Mutating a nanobody against a Flavobacterium plasmid stabilization protein

The target was a plasmid stabilization protein from Flavobacterium sp.

Target sequence: MEIIFMNSYLRALKKIKNADLILDLNKAIENVENAVTFSEILNVKKLSGFSNCYRIKVNNYRIGLVLDNNVITFVQFEHRKDIYKKFP

Starting nanobody, numbered sequentially along the chain: QVQLVESGGGSVQAGGSLRLSCAASGKTSRIYAMGWFRQAPGKEREGVAALDTGDGKTYYADSVKGRFTVSLDNAKNTVYLQMNSLKPEDTALYYCAASRYPVDEDLAISLFAYWGQGTQVTVSA

In silico complex, binder last:
């Protein structure tokens, strides 16, 4: 599957200081990169009310992503309490 | 997985030069940037230089601009760090690193997922 990273996602990653979170995030991204189909991605859920918005759970954090024509776009990374303020 | 192997470290007098090499192997197709970090005793690891593997754009820490040059040999999956006009404060353990993300002048350590074991550079006065 093709993967795109938005600047909003990359800016959020630059702020991470917790080494264990960085490791867990890297494992989650490897799962996405190795998936042949979207259904193989772990810890993903669709967001209610949106046709193409999903989130991946990473500990107490969430990756916000959009799926369009087999292209996965990483849009946001935030704590579970804050993710819906910024994504979608 | 990606494996990174550094070489080229050593001892040199101030004003001297060294060239570091880092060979990448494994699943390198998703590497978007390669770069160099360093860690002096008692200090945090810091970004030195990085290169976008697609367009070749380079980024440098202010402390090394004009003295260090990062370059890539795509055929060998090898990144180089040419270090000129070396100073005692350049003494550190130098690490090669690779990112699955685009990088920029911030050289943010959190974007780099793959790391080498490090090669020592020692610059004597």

Every structure and outcome here comes from computed predictions rather than measurements.

The first candidate carried Y114H in CDR3, and its predicted affinity held about steady. The tyrosine had only grazed the target's Glu30, and the histidine did likewise. The binder's Pro102 picked up a contact with target Leu10, to no evident benefit. The starting design remained the template, the best design so far and the basis for the next mutation.

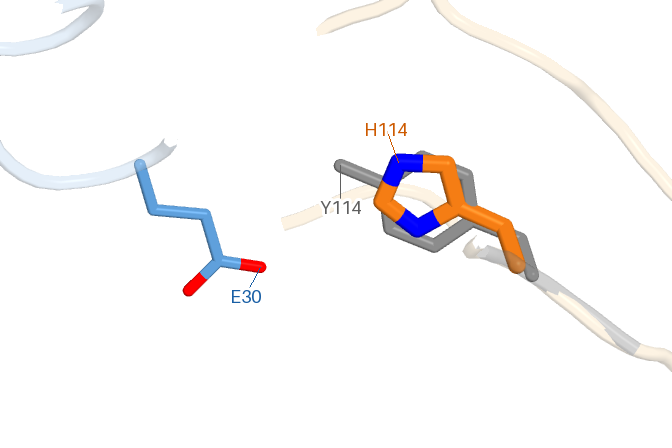
Y114H is shown near target Glu30, with the old side chain gray, the new one orange and the target residue blue. The close-ups each come from a single predicted structure, whose polar contacts are dashed; the text follows the consensus of the predictions, so the two can differ.

Against the template, D104Y in CDR3 was predicted to make a far poorer binder. Asp104 had formed a salt bridge with the target's Lys14, and with tyrosine there the nanobody could not be placed reliably. Losing the charge pair was a plausible cause.

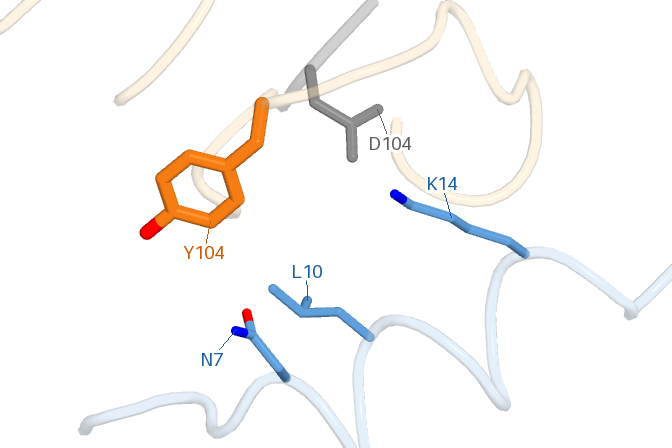
D104Y is shown with target Asn7, Leu10 and Lys14.

Y101V, also in CDR3, greatly destabilized the modelled complex. Tyr101 had lain against the target's Phe5, Tyr9, Leu10 and Leu13, a largely hydrophobic patch formed by a strand and a helix, and had hydrogen-bonded to Tyr9. The valine candidate gave no trustworthy arrangement, perhaps because valine offers neither a ring nor a polar group.

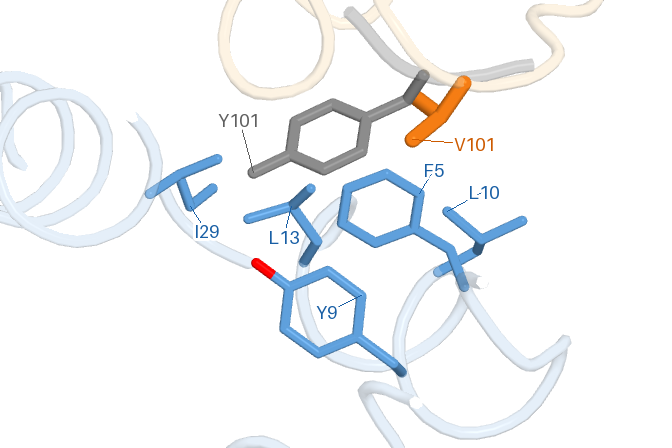
Y101V is shown among target Phe5, Tyr9, Leu10, Leu13 and Ile29.

The calculation placed Y101I far below the template, again without a dependable binding geometry. A somewhat larger aliphatic side chain did not replace the tyrosine's packing and hydrogen bond, which suggested that hydrophobicity alone was insufficient.

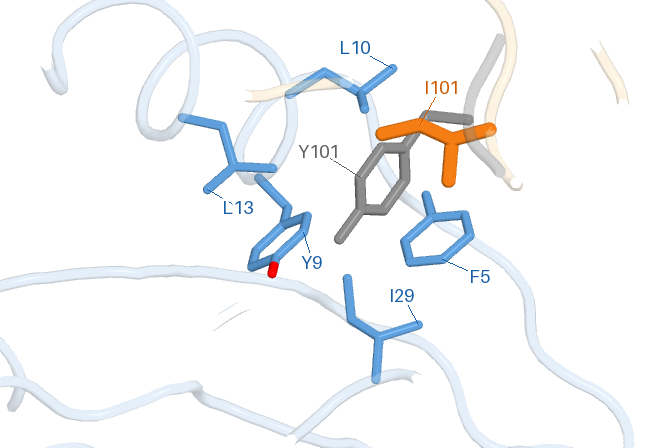
Y101I is shown among target Phe5, Tyr9, Leu10, Leu13 and Ile29.

Under R100H in CDR3, predicted affinity went up. Arg100 had stretched along a target helix, hydrogen-bonding to Asn26, resting on Ile29 and Glu33, and forming salt bridges with Glu30 and Glu33. Histidine kept the packing and hydrogen-bonded to Glu33, while the binder's Tyr32 gained contact with target Phe5. The compact ring may have fitted well enough to outweigh the lost bonds, since exposed salt bridges often contribute little. This candidate became the template.

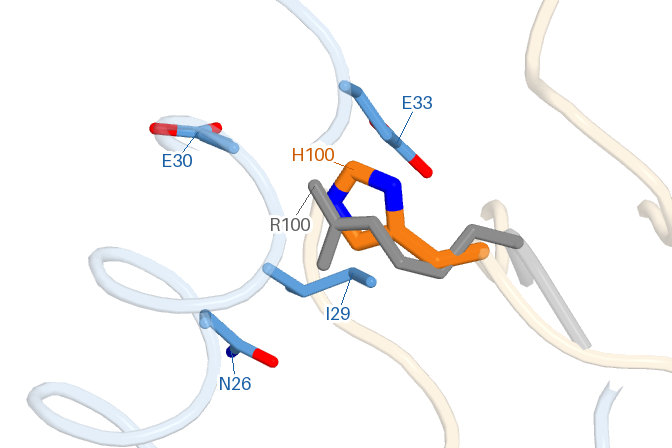
R100H is shown with target Asn26, Ile29, Glu30 and Glu33.

On that background, Y101H was predicted to leave binding essentially unchanged. Like the tyrosine, histidine touched the target's Phe5, Tyr9, Leu10 and Leu13 and hydrogen-bonded to Tyr9, so a smaller polar ring could apparently do the same job. The binder's Gln1 and His100 also reached target Glu30, and its Ser110 bonded to the backbone of target Lys14, without a net gain. The template kept Tyr101.

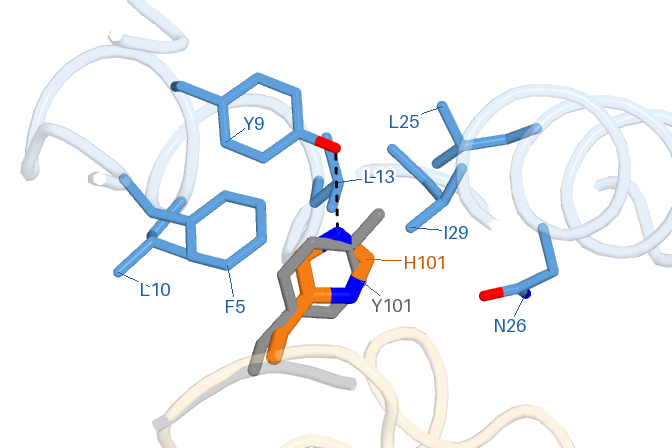
Y101H is shown with target residues including Phe5, Tyr9, Leu10 and Leu13.

L111I in CDR3 severely destabilized the predicted complex. Leu111 had rested against the target's Leu13 and Lys14, whereas the isoleucine candidate had no convincing placement. As the two side chains are isomers, the likely problem was shape, with isoleucine branching closer to the backbone.

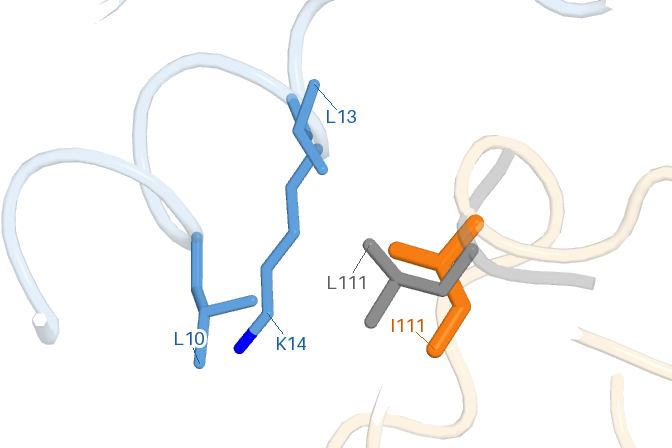
L111I is shown with target Leu10, Leu13 and Lys14.

A113H in CDR3 ranked far below the template in the predictions. Ala113 had sat against the target's Asn26, and histidine touched both Asn26 and Ile29. Elsewhere, the binder's Arg30 gained a salt bridge to target Glu33, but His100 lost its hydrogen bond to that glutamate, and binder Tyr32 left target Phe5. The added bulk may have shifted the nanobody on the helix.

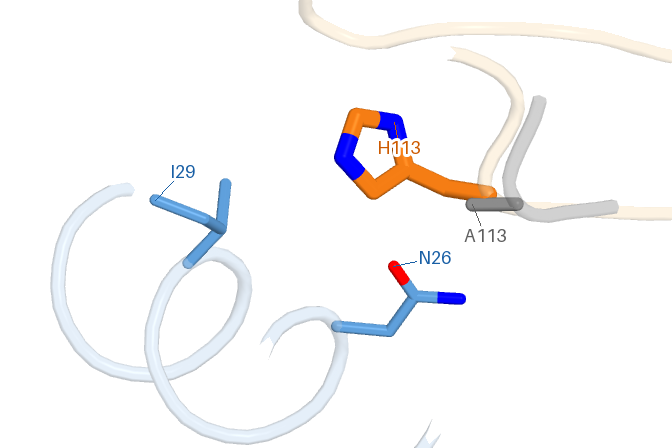
A113H is shown beside target Asn26 and Ile29.

When D104Y was tried again, now alongside His100, predicted affinity fell steeply. This time the tyrosine lay against the target's Asn7, Leu10, Arg11 and Lys14 and hydrogen-bonded to Arg11. The aspartate's salt bridge to Lys14 was gone, although the binder's Glu105 formed one instead. The contacts alone did not explain so large a drop, but it suggested that neither extra packing nor a neighbouring acid could stand in for Asp104.

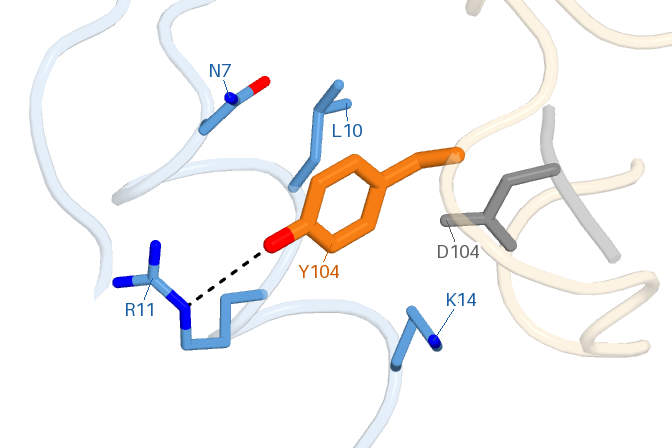
D104Y is shown with target Asn7, Leu10, Arg11 and Lys14.

Y101K was predicted to give a much poorer binder than the template, and no reliable complex emerged. Lysine can donate hydrogen bonds, but a flexible, charged chain was presumably a poor replacement for a ring on the hydrophobic patch around target Tyr9.

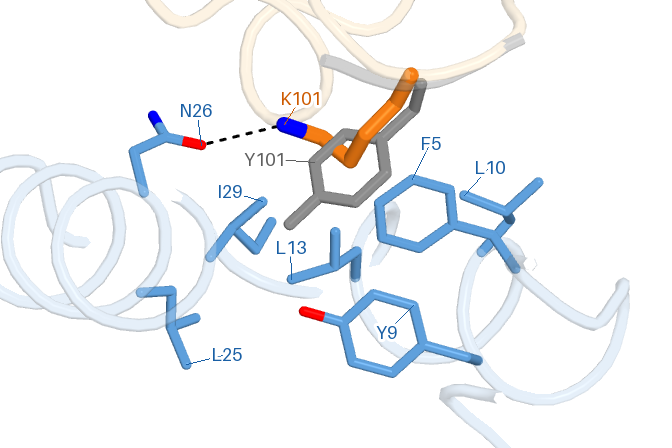
Y101K is shown with target residues including Phe5, Tyr9, Leu10 and Leu13.

Y101F strongly destabilized the computed complex, leaving the nanobody's position uncertain. Phenylalanine retains the ring and lacks only the hydroxyl, which pointed to the hydrogen bond with target Tyr9. Taken with the other substitutions, this implied that position 101 needed a ring and a hydrogen-bonding group together.

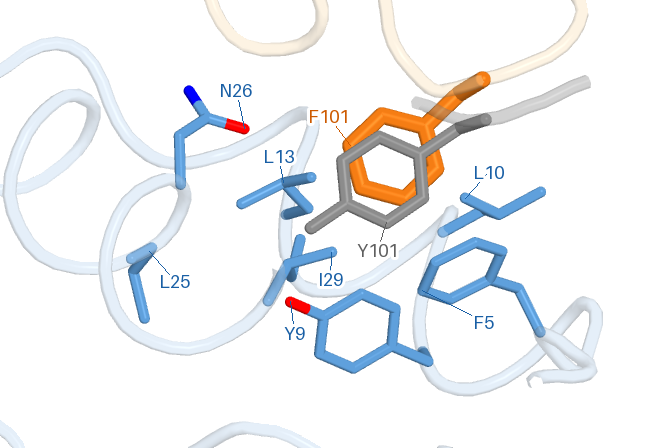
Y101F is shown with target residues including Phe5, Tyr9, Leu10 and Leu13.

The prediction put A113L far beneath the template. Leucine touched the target's Asn26 as alanine had, and the binder's Arg30 gained a salt bridge with target Glu33. No lost contact accounted for the decline, though crowding against the helix was a possibility.

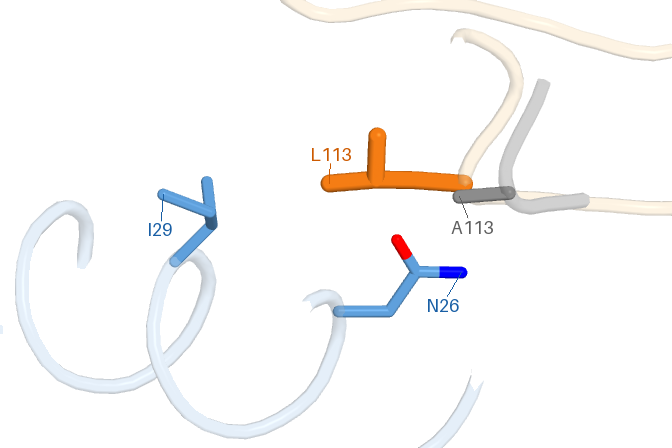
A113L is shown beside target Asn26 and Ile29.

With A113V, expected affinity dropped sharply. Valine also preserved the contact with target Asn26, so the contacts again offered no explanation. Histidine, leucine and valine are all larger than alanine, however, and the simplest inference was that this position had little room. The template kept Ala113.

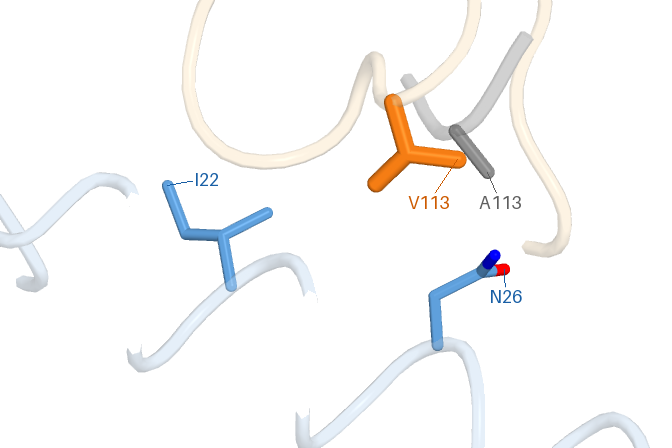
A113V is shown beside target Ile22 and Asn26.

R30Y in CDR1 was predicted to bind about as well as the template. Arg30 had hydrogen-bonded to the backbone of the target's Met1 and leaned on Glu33. Tyrosine did both and also reached target Ile3, so a positive charge seemed dispensable here. The mutation was not carried forward.

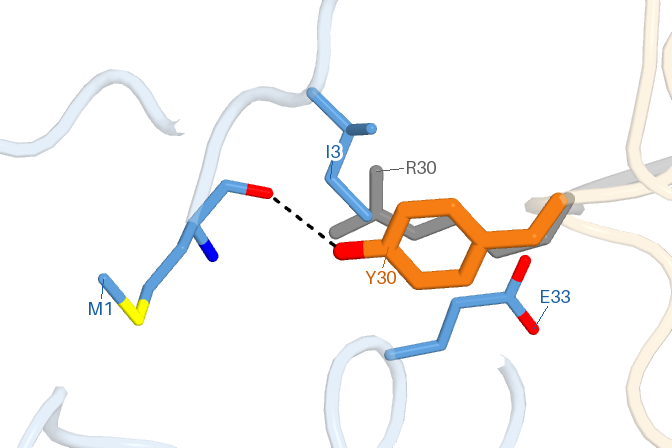
R30Y is shown with target Met1, Ile3 and Glu33.

Y32K in CDR1 stabilized the modelled complex. Tyr32 had touched the target's Phe5, whereas lysine made no persistent contact with the target. Meanwhile Gln1, in the binder's framework, came against target Glu30 and hydrogen-bonded to Asn34. The lysine's own contacts did not explain the gain, which may have come from a small resettling of the nanobody. Y32K joined R100H in the template.

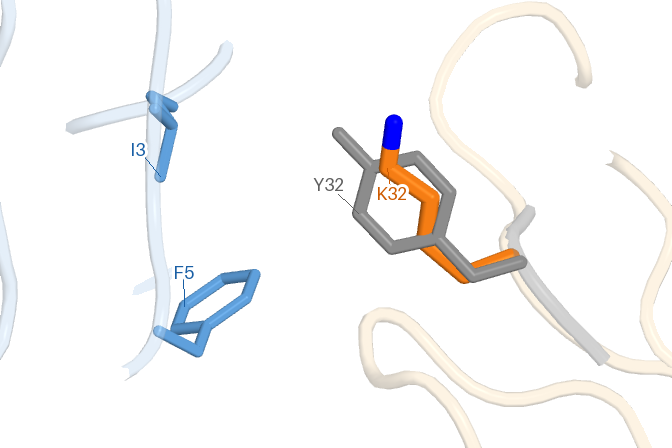
Y32K is shown near target Ile3 and Phe5.

Y101H, tried with Lys32 and His100 in place, came out above the template in predicted binding. Histidine retained the packing against the target's Phe5, Tyr9, Leu10 and Leu13 and the hydrogen bond to Tyr9, but gave up a contact that the tyrosine had been making with Ile29. The binder's Ser110 settled against target Leu13, while its His100 stopped packing against target Glu33. Because the same mutation had been neutral before Y32K, its benefit appeared to depend on that change, for reasons the contacts left unclear. It was kept.

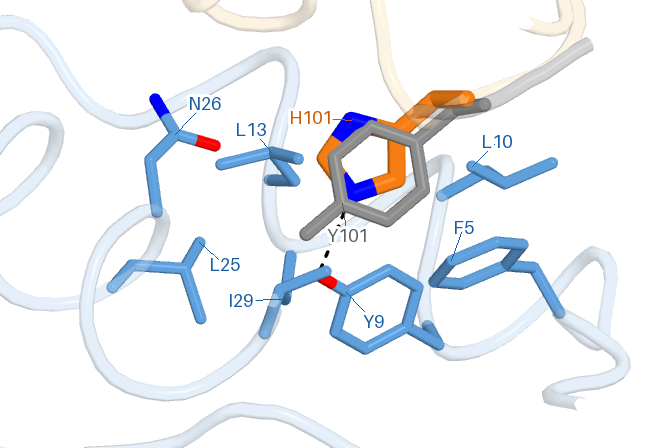
Y101H is shown with target residues including Phe5, Tyr9, Leu10, Leu13 and Ile29.

The best design overall was Y32K+R100H+Y101H, which had a confidently modelled interface and was predicted to bind far better than the starting nanobody.

Final sequence: QVQLVESGGGSVQAGGSLRLSCAASGKTSRIKAMGWFRQAPGKEREGVAALDTGDGKTYYADSVKGRFTVSLDNAKNTVYLQMNSLKPEDTALYYCAASHHPVDEDLAISLFAYWGQGTQVTVSA

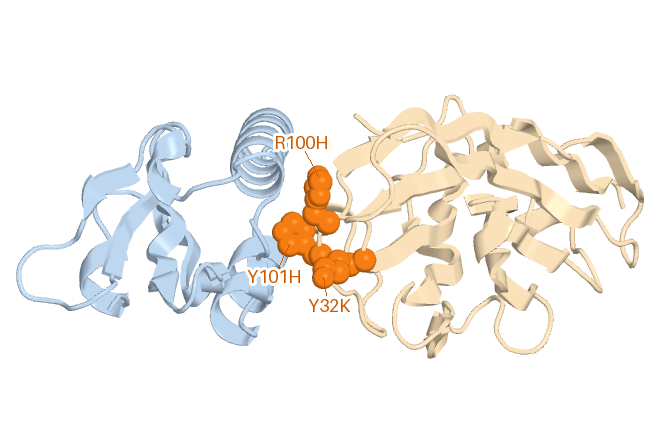
The whole final complex is shown with the target pale blue, the binder pale orange and the side chains of Y32K+R100H+Y101H as orange spheres.

The predictions favored an interface carried mainly by CDR3. At binder position 101 they called for a polar aromatic ring that could cover the target's Phe5, Tyr9, Leu10 and Leu13 while hydrogen-bonding to Tyr9. Tyrosine served, and histidine did better once Lys32 was present. Histidine was also preferred to arginine at 100, facing target Ile29 and Glu33. Around target Lys14, the best design kept salt bridges from Asp104 and Asp106 and packing from Ala108 and Leu111, although of these only 104 and 111 were varied. Position 113, against target Asn26, did best with a small alanine. Lysine was preferred to tyrosine at 32, while 30 and 114 each tolerated the one substitution tried.

The changes to avoid, by these predictions, were aliphatic residues, lysine or phenylalanine at 101, tyrosine in place of the acid at 104, isoleucine at 111, and added bulk at 113, even where a larger side chain touched more of the target.